Designing a minibinder against a Streptomycetaceae alpha/beta fold hydrolase

An exposed beta strand bordered by hydrophobic side chains poses two chemical problems at once. Its backbone needs hydrogen-bond partners, while the greasy surfaces on either side need to be covered by groups of matching shape, with a few charged residues to accommodate at the rim. Our target, an alpha/beta fold hydrolase from Streptomycetaceae, presents such a site in a sequence that may be just one domain of the protein. All structures and binding outcomes here are computed rather than measured.

Target sequence: MPFITTKDGTEIFYKDWGSGQPIVFSHGWPLTADAWDPQLNFVADNGFRGIAHDRRGGGRSGQSWEGNNLDTYADDLASLVEALDLRDVILVGHSTGGGEVARYIGRHGTGRVAKAVLLSAIPPLMLKTGANPEGLPIEVFDGIRAGVA

Starting minibinder, 94 residues: QEFERVFEEADELLEEIEDFAKKEAGDDDDFEVDTEDETFNLGNGNLVFIRRLRYKLKGGPSLYVILAAADNEDDDFFHEMIQMILRYIIKESR

Predicted structure:
């Protein structure tokens, strides 16, 4: 099973289907990369390279003491993008994954990114994190998003 | 009205991207944003709201951002929304 190893030693599982311009899919909590299988198949059939990952602490990816927060999620995404040397990437994020994508851009810039697609995304500043301790826990946002489009 | 409610958090969502753009430009006025809003009907009265933003950074690359939300996140319609957005992206990338 394909994994990359982050800087703190956490193993991140990913799927990598097809070839061409990469599209990276970031799921919402409590899902896994498997939620994207119809989309991975679709983009692979259309001349793109579909990539989806399990967020740390879930699915087939490793656990880490260092918290479930958008900074860490964005850094994991950066580790994946760098380990696979992805360029001209289309980043797609749903709910929590949308916040992850937005935070990635804020922390790591756009040098590797062509497009960002944010699907019913949670804003990074509203989520409780080490950098934003006044925000709400990630579980609250996923519940709110399910009830509000 | 529903369009406005769906995207009322758009400024907060985009703040990370705009903060990056300001840092790259070195001045708040050195980037431009083109915005286009659309609404699509998936059927059964379920709607998808799309906001497209093109950030043009001075001296740097452009960044294309798509915000999308459905008024109903039932699994069937959510997947239809995603598929519609992906077809849209694929068409624009060719």
């Amino acid at each position: 099973m394909p994994f990359i190893t982050t800087k703190d030693g956490t193993e991140i599982f990913y799927k990598d289907w097809g070839s061409g311009q990469p599209i990276v899919f970031s799921h919402g909590w409590p899902l896994t990369a498997d939620a994207w299988d119809p989309q991975l198949n679709f983009v692979a059939d259309n001349g793109f390279r579909g990539i989806a990952h399990d967020r740390r602490g879930g699915g087939r990816s490793g656990q880490s003491w260092e918290g479930n927060n958008l900074d860490t999620y964005a850094d994991d995404l950066a580790s994946l993008v760098e380990a696979l040397d992805l360029r001209d990437v289309i980043l797609v994020g749903h709910s929590t994954g949308g916040g992850e994508v937005a935070r990635y851009i804020g922390r790591h810039g756009t040098g590797r990114v062509a497009k960002a697609v944010l699907l019913s995304a949670i804003p990074p500043l509203m989520l409780k994190t080490g950098a934003n301790p006044e925000g709400l826990p990630i579980e609250v946002f996923d519940g709110i998003r399910a009830g509000v489009a | 009205q529903e369009f406005e409610r769906v995207f009322e958090e758009a400024d907060e969502l985009l703040e990370e991207i705009e903060d990056f753009a300001k840092k790259e430009a070195g001045d708040d006025d050195d980037f431009e944003v083109d915005t286009e809003d659309e609404t699509f009907n998936l059927g059964n009265g379920n709607l998808v709201f799309i906001r497209r933003l093109r950030y043009k950074l001075k001296g740097g690359p452009s960044l294309y951002v798509i915000l999308a939300a459905a008024d109903n996140e039932d699994d069937d319609f959510f997947h239809e929304m995603i598929q519609m957005i992906l077809r849209y992206i694929i068409k624009e990338s060719r």

The binder lays strand 3 alongside target residues A116 to S120. On one side, binder helix 1 meets target A102, R103 and I105. On the other, binder helix 2 covers a surface that includes target F25, W36, F42 and F48. Each mutant is made from the best design so far, called the reference, and is compared with it. At first the reference is the starting design.

1. The swap V65W replaces a valine on binder strand 3 that only grazes target A116 and L118. It is expected to hurt binding, and the reference stays. The tryptophan rests against target I105, A116 and L118, while binder E16 loses its packing against target R103. The large ring probably crowds this space and disturbs helix 1, so more contact need not mean a better fit.

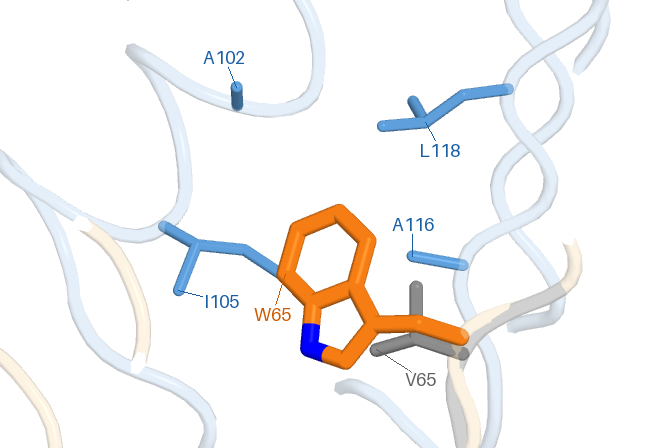
V65W near target A102, I105, A116 and L118, with the old side chain in gray, the new one in orange and target residues in blue. Dashes in these pictures mark polar contacts in a single prediction; a bond that most other predictions lack is treated as absent in the text.

2. This mutant combines E9V, I90V and S93E. Binder E9 brushes target P123 and M126, binder I90 lies against target F42, N46 and F48, and binder S93 touches target F48 and hydrogen-bonds to target K115. The set is predicted to be neutral and is not kept. Binder V9 settles on target P123, V90 retains the isoleucine's partners, and both E93 and its neighbor E92 form salt bridges with target K115. Such ion pairs may gain little because water already solvates the charges well.

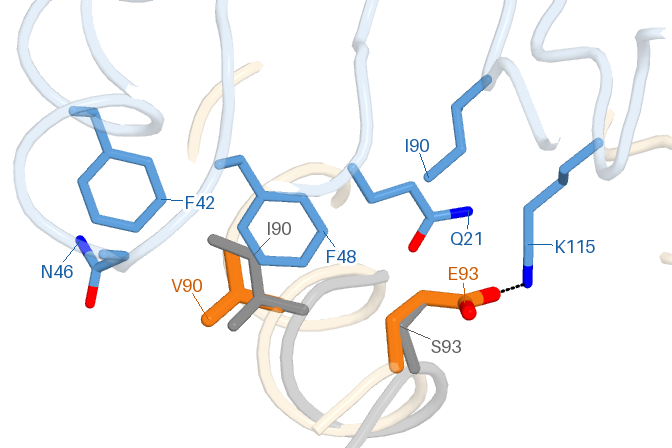
S93E and I90V with target Q21, F42, N46, F48, I90 and K115.

3. Here the swaps are E12Y, N72D and E92Y. Binder E12 has only glancing contact with target P123 and M126, as does binder E92 with target K115, and N72 has no regular partner. Predicted binding is about the same, so the reference stands. The binder shifts and its I85 reaches target L119, but none of the new side chains holds on to the target, which may be why the added rings bring nothing.

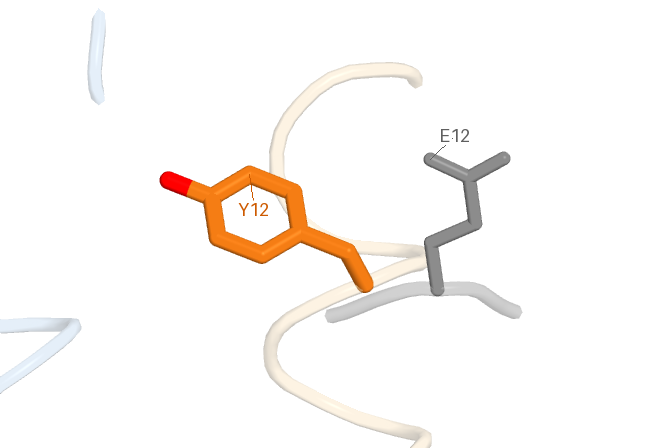
E12Y, with the old binder superimposed on the new pose and no target residue close enough to draw.

4. The swaps V6I, E24D and A69K come together. Binder V6 and E24, on helix 1, make no lasting target contact, and A69 on strand 3 just reaches target S120. This mutant is expected to be a stronger binder and becomes the reference, carrying all three swaps forward. I6 and D24 still lack partners and K69 still only skims target S120, although binder E92 gains a salt bridge with target K115. These contacts do not explain the improvement, and no single swap can take the credit.

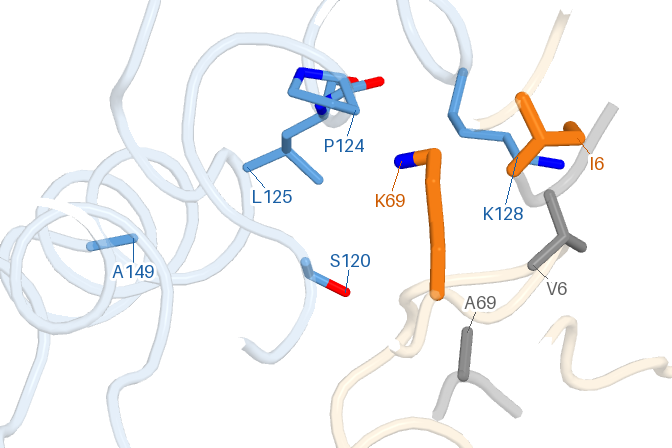
A69K and V6I with target S120, P124, L125, K128 and A149.

5. Consider L13K, N44G and I90V. In the reference, binder L13 sits against target A102, L118 and A121, loop residue N44 does not engage the target, and binder I90 covers target F42, N46 and F48. The combination is expected neither to help nor to hurt, and is set aside. In a shifted pose, K13 lies along target G98, G99, A102 and L118, V90 lets go of target F42, and binder K69 settles against target S120 and A121. The hydrocarbon stem of K13 may stand in for part of the leucine.

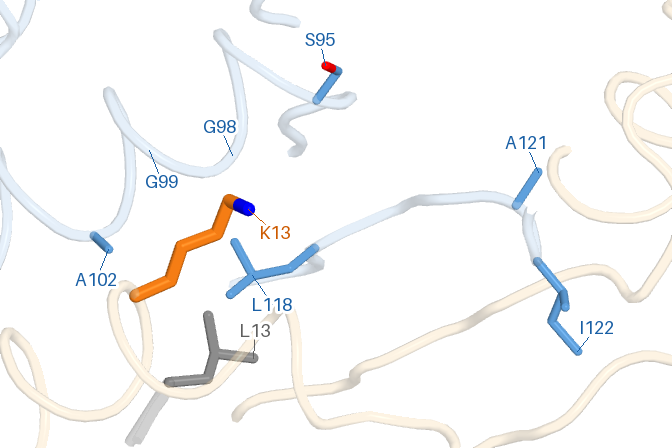
L13K among target S95, G98, G99, A102, L118, A121 and I122.

6. This mutant carries A10S, I66F and D74R. Of the old residues only I66 engages the target, pairing its backbone with target A116 and L118 and leaning on target V117. The swaps are predicted to be neutral, leaving the reference as it is. F66 keeps those interactions and also touches target K115, while helix 2 gains some contacts and loses others. Position 66 appears to have room for a larger hydrophobic group.

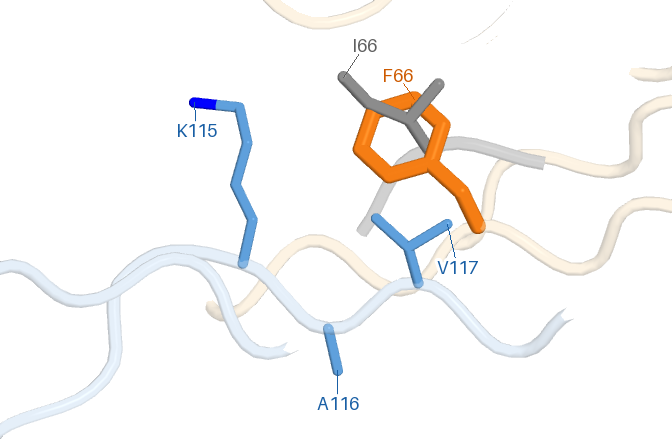
I66F beside target K115, A116 and V117.

7. The single swap E92N removes the binder carboxylate that pairs with target K115. Binding is expected to be essentially unchanged, and the reference keeps E92. The asparagine finds no stable partner on the target. This suggests that the salt bridge is dispensable and was not the source of the gain in mutant 4.

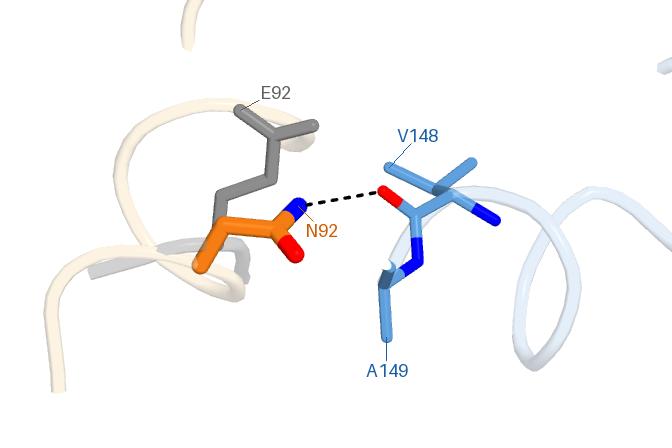
E92N with target V148 and A149, the old binder overlaid on the new pose.

8. The swap R5M replaces a helix 1 arginine that has no consistent target contact. It is predicted to be neutral and is not adopted. The methionine is equally unengaged. Elsewhere, binder E12, L13 and I89 pick up target L125, P124 and V117, respectively, and the E92 salt bridge disappears. Position 5 probably lies too far outside the interface for its charge to matter.

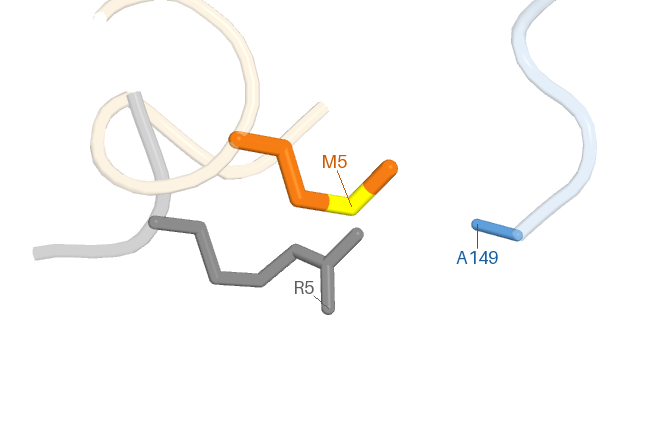
R5M shown with target A149.

9. E73G strips the side chain from a binder loop residue with no regular target partner. The mutant is expected to bind about as well as the reference, which is retained. G73 grazes target A146, while binder F78 gains contact with target L119 and binder Q83 with target F42. The loop seems to tolerate both the lost charge and the added flexibility.

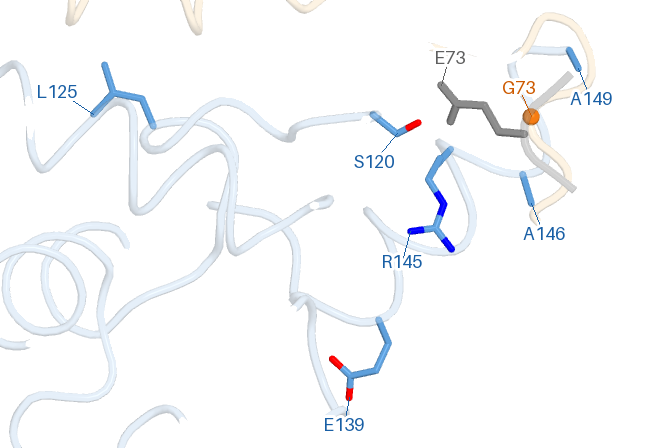
E73G with target S120, L125, E139, R145, A146 and A149.

10. I66G changes the strand 3 residue that rests on target V117 and makes backbone hydrogen bonds to target A116 and L118. The swap is predicted to be deleterious and is dropped. Glycine preserves the hydrogen bonds, but the contact with target V117 is gone and the pose moves. Since phenylalanine is tolerated here, the likely need is for a hydrophobic side chain that covers V117 and favors a strand conformation. Glycine offers neither.

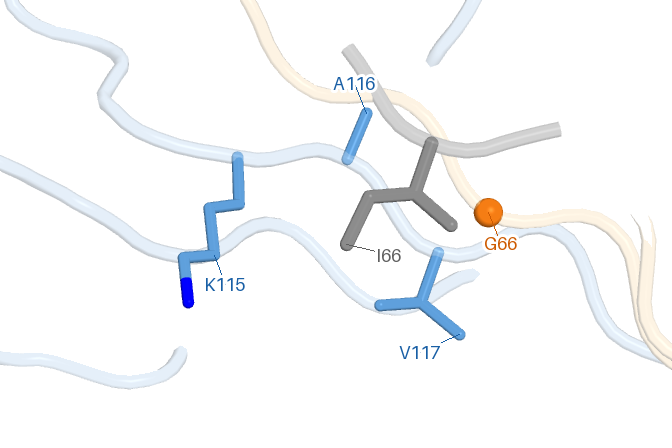
I66G beside target K115, A116 and V117.

11. Now take I6R, L86E and I90L. Binder I6 has no persistent target contact, L86 nestles among target F25, Q39, F42 and V43, and binder I90 lies on target F42, N46 and F48. This mutant is expected to be a weaker binder, so the reference holds. E86 hydrogen-bonds to target Q39 and still touches F42, but loses target F25 and V43. L90 keeps the isoleucine's partners and R6 has none. A charge in a hydrophobic pocket is the likeliest cost, though the three swaps are not separated here.

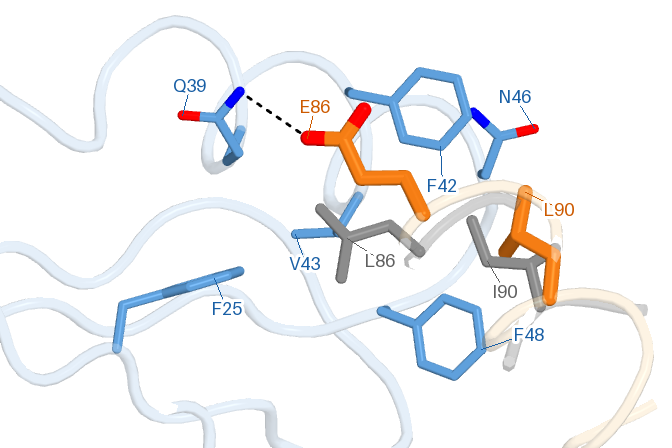
L86E and I90L against target F25, Q39, F42, V43, N46 and F48.

12. F20A removes a ring on binder helix 1 that lies against target I105, G109 and T110. The swap is predicted to be beneficial, and this mutant becomes the reference. A20 touches only target I105, but binder D24 now hydrogen-bonds to the backbone of target T110, and binder L13 and I17 gain target G99 and A102, respectively. Binder E16 loses target A102, and binder L63 loses target I105. The ring may have been propping the helix away from the target, so that a methyl group lets its neighbors seat better.

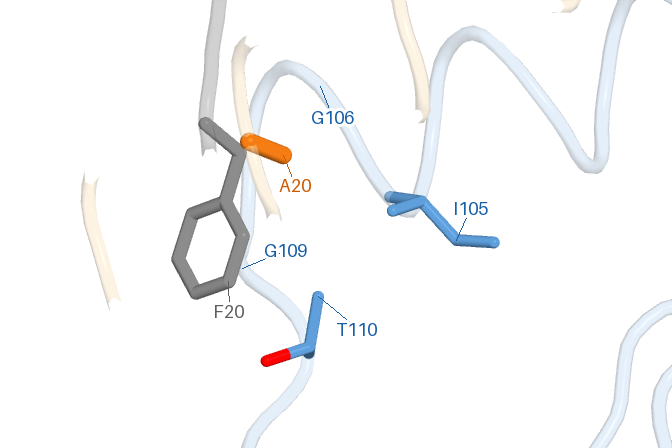
F20A next to target I105, G106, G109 and T110.

13. This mutant joins Y64P, I89V and I90L. Binder Y64 pairs its backbone with target A114 and A116 and leans on target K115. Binder I89 touches the target's own I90, and binder I90 covers target F42, N46 and F48. The set is expected to hurt and is discarded. In a shifted pose, P64 loses the hydrogen bond to target A114, V89 moves to target K115 and V117, and L90 meets target I23 and F48. Proline has no amide hydrogen to donate and plausibly frays the strand pairing, but the helix 2 swaps may also contribute.

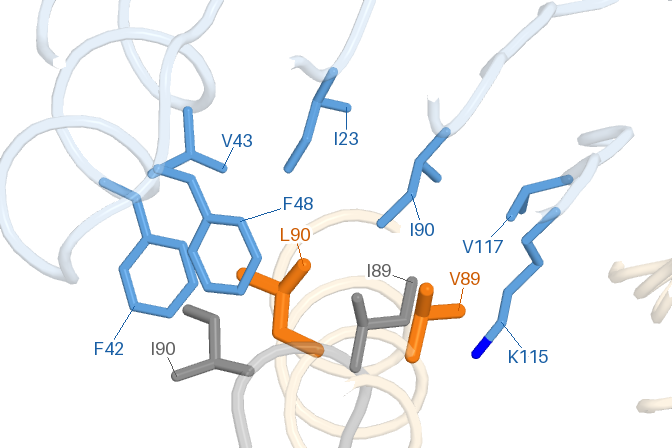
I90L and I89V with target I23, F42, V43, F48, I90, K115 and V117.

14. E73A shortens the loop glutamate, which in the present reference hydrogen-bonds to target S120. No real change in binding is predicted, and the swap is left behind. A73 only brushes target A121. As the pose shifts, binder A70 forms a backbone hydrogen bond with target S120, perhaps making up for the one lost, while binder L13 parts from target A121 and P123.

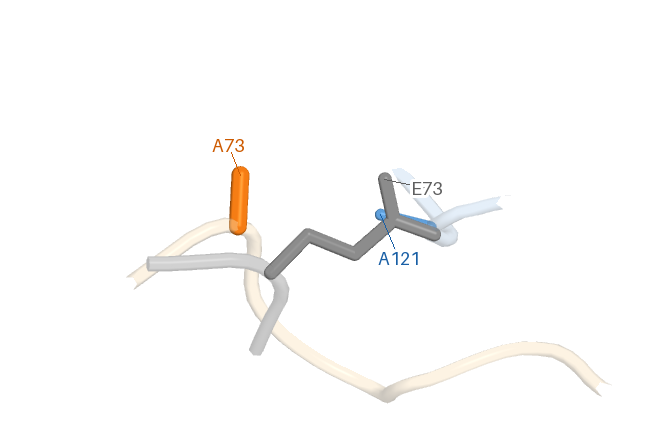
E73A near target A121, with the old binder superimposed on the new pose.

15. Here Y64V accompanies F78M and R94Q. Binder Y64 bonds to the backbone of target A114 and A116 and touches target K115, F78 rests on target H94, and R94 skims target N46. Together they are predicted to be neutral, and the reference is unchanged. V64 and M78 reproduce the old contacts, while Q94 has no regular partner. Unlike proline, valine preserves the full strand pairing, which suggests that the backbone matters more than the ring at position 64.

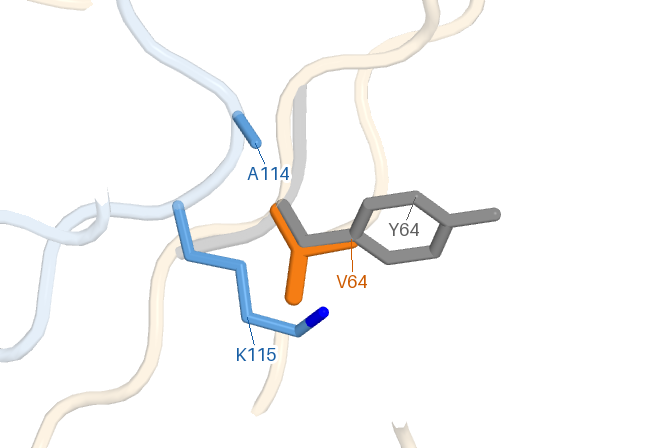
Y64V alongside target A114 and K115.

16. The swaps are E12Y, E16K and A68I. Binder E12 lies on target P123, E16 packs against target R103 and forms a salt bridge with it, and A68 pairs with the backbone of target L118 and S120. The mutant is expected to be a weaker binder and is not kept. Y12 adds target P124, and I68 adds target L119 without losing its hydrogen bonds, but K16 places a positive charge beside target R103. Trading attraction for repulsion is the most plausible cause, although crowding by I68 cannot be excluded.

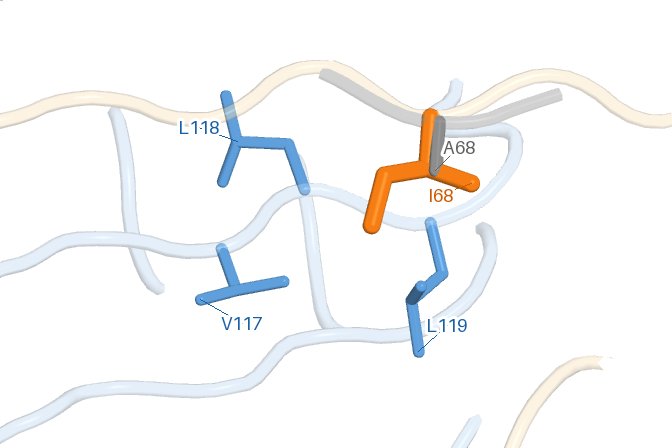
A68I beside target V117, L118 and L119.

17. L86K replaces only the helix 2 leucine that sits among target F25, Q39, F42 and V43. It is predicted to be deleterious, and the leucine stays. Of those partners the lysine retains just F42. Along the same helix, binder Q83 loses its hydrogen bond to target Q39, and binder R87 and S93 lose their packing on target F42 and F48. Read alongside mutant 11, this suggests that the pocket prefers a hydrophobic side chain to a charge of either sign.

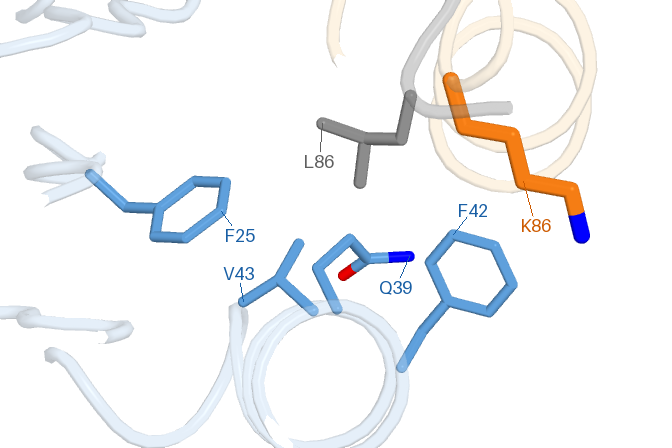
L86K facing target F25, Q39, F42 and V43.

The best design overall is mutant 12, which carries V6I, F20A, E24D and A69K. It is expected to be a far stronger binder than the starting design, and its interface is predicted with confidence.

Final sequence: QEFERIFEEADELLEEIEDAAKKDAGDDDDFEVDTEDETFNLGNGNLVFIRRLRYKLKGGPSLYVILAKADNEDDDFFHEMIQMILRYIIKESR

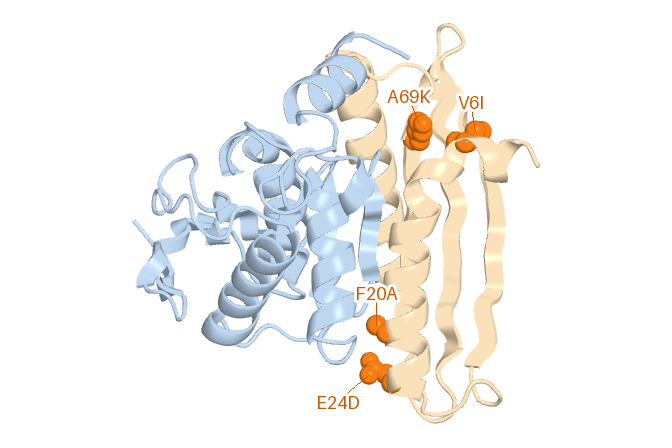
The whole final complex, with the target in pale blue, the binder in pale orange and side chains that differ from the start as orange spheres.

What does this target want from a binder? At the center, the predictions favor a strand whose positions 64, 66 and 68 pair with the backbone of target A114, A116, L118 and S120. Binder position 64 accepts tyrosine or valine, and position 66 calls for a hydrophobic group, such as isoleucine or phenylalanine, over target V117. Glycine at 66, tryptophan at 65 and probably proline at 64 are best avoided.

On helix 2, the predictions favor leucine rather than a charged residue at 86, facing target F25, F42 and V43. Binder I82 and an isoleucine or valine at 90 continue this hydrophobic face. On helix 1, they favor a small residue at 20, with L13 and I17 against the target helix and D24 within reach of target T110. Position 16 is probably best kept acidic, opposite target R103. Extra salt bridges to target K115 bring no evident predicted gain, so the priorities are intact strand pairing and hydrophobic side chains of fitting size on both sides of it.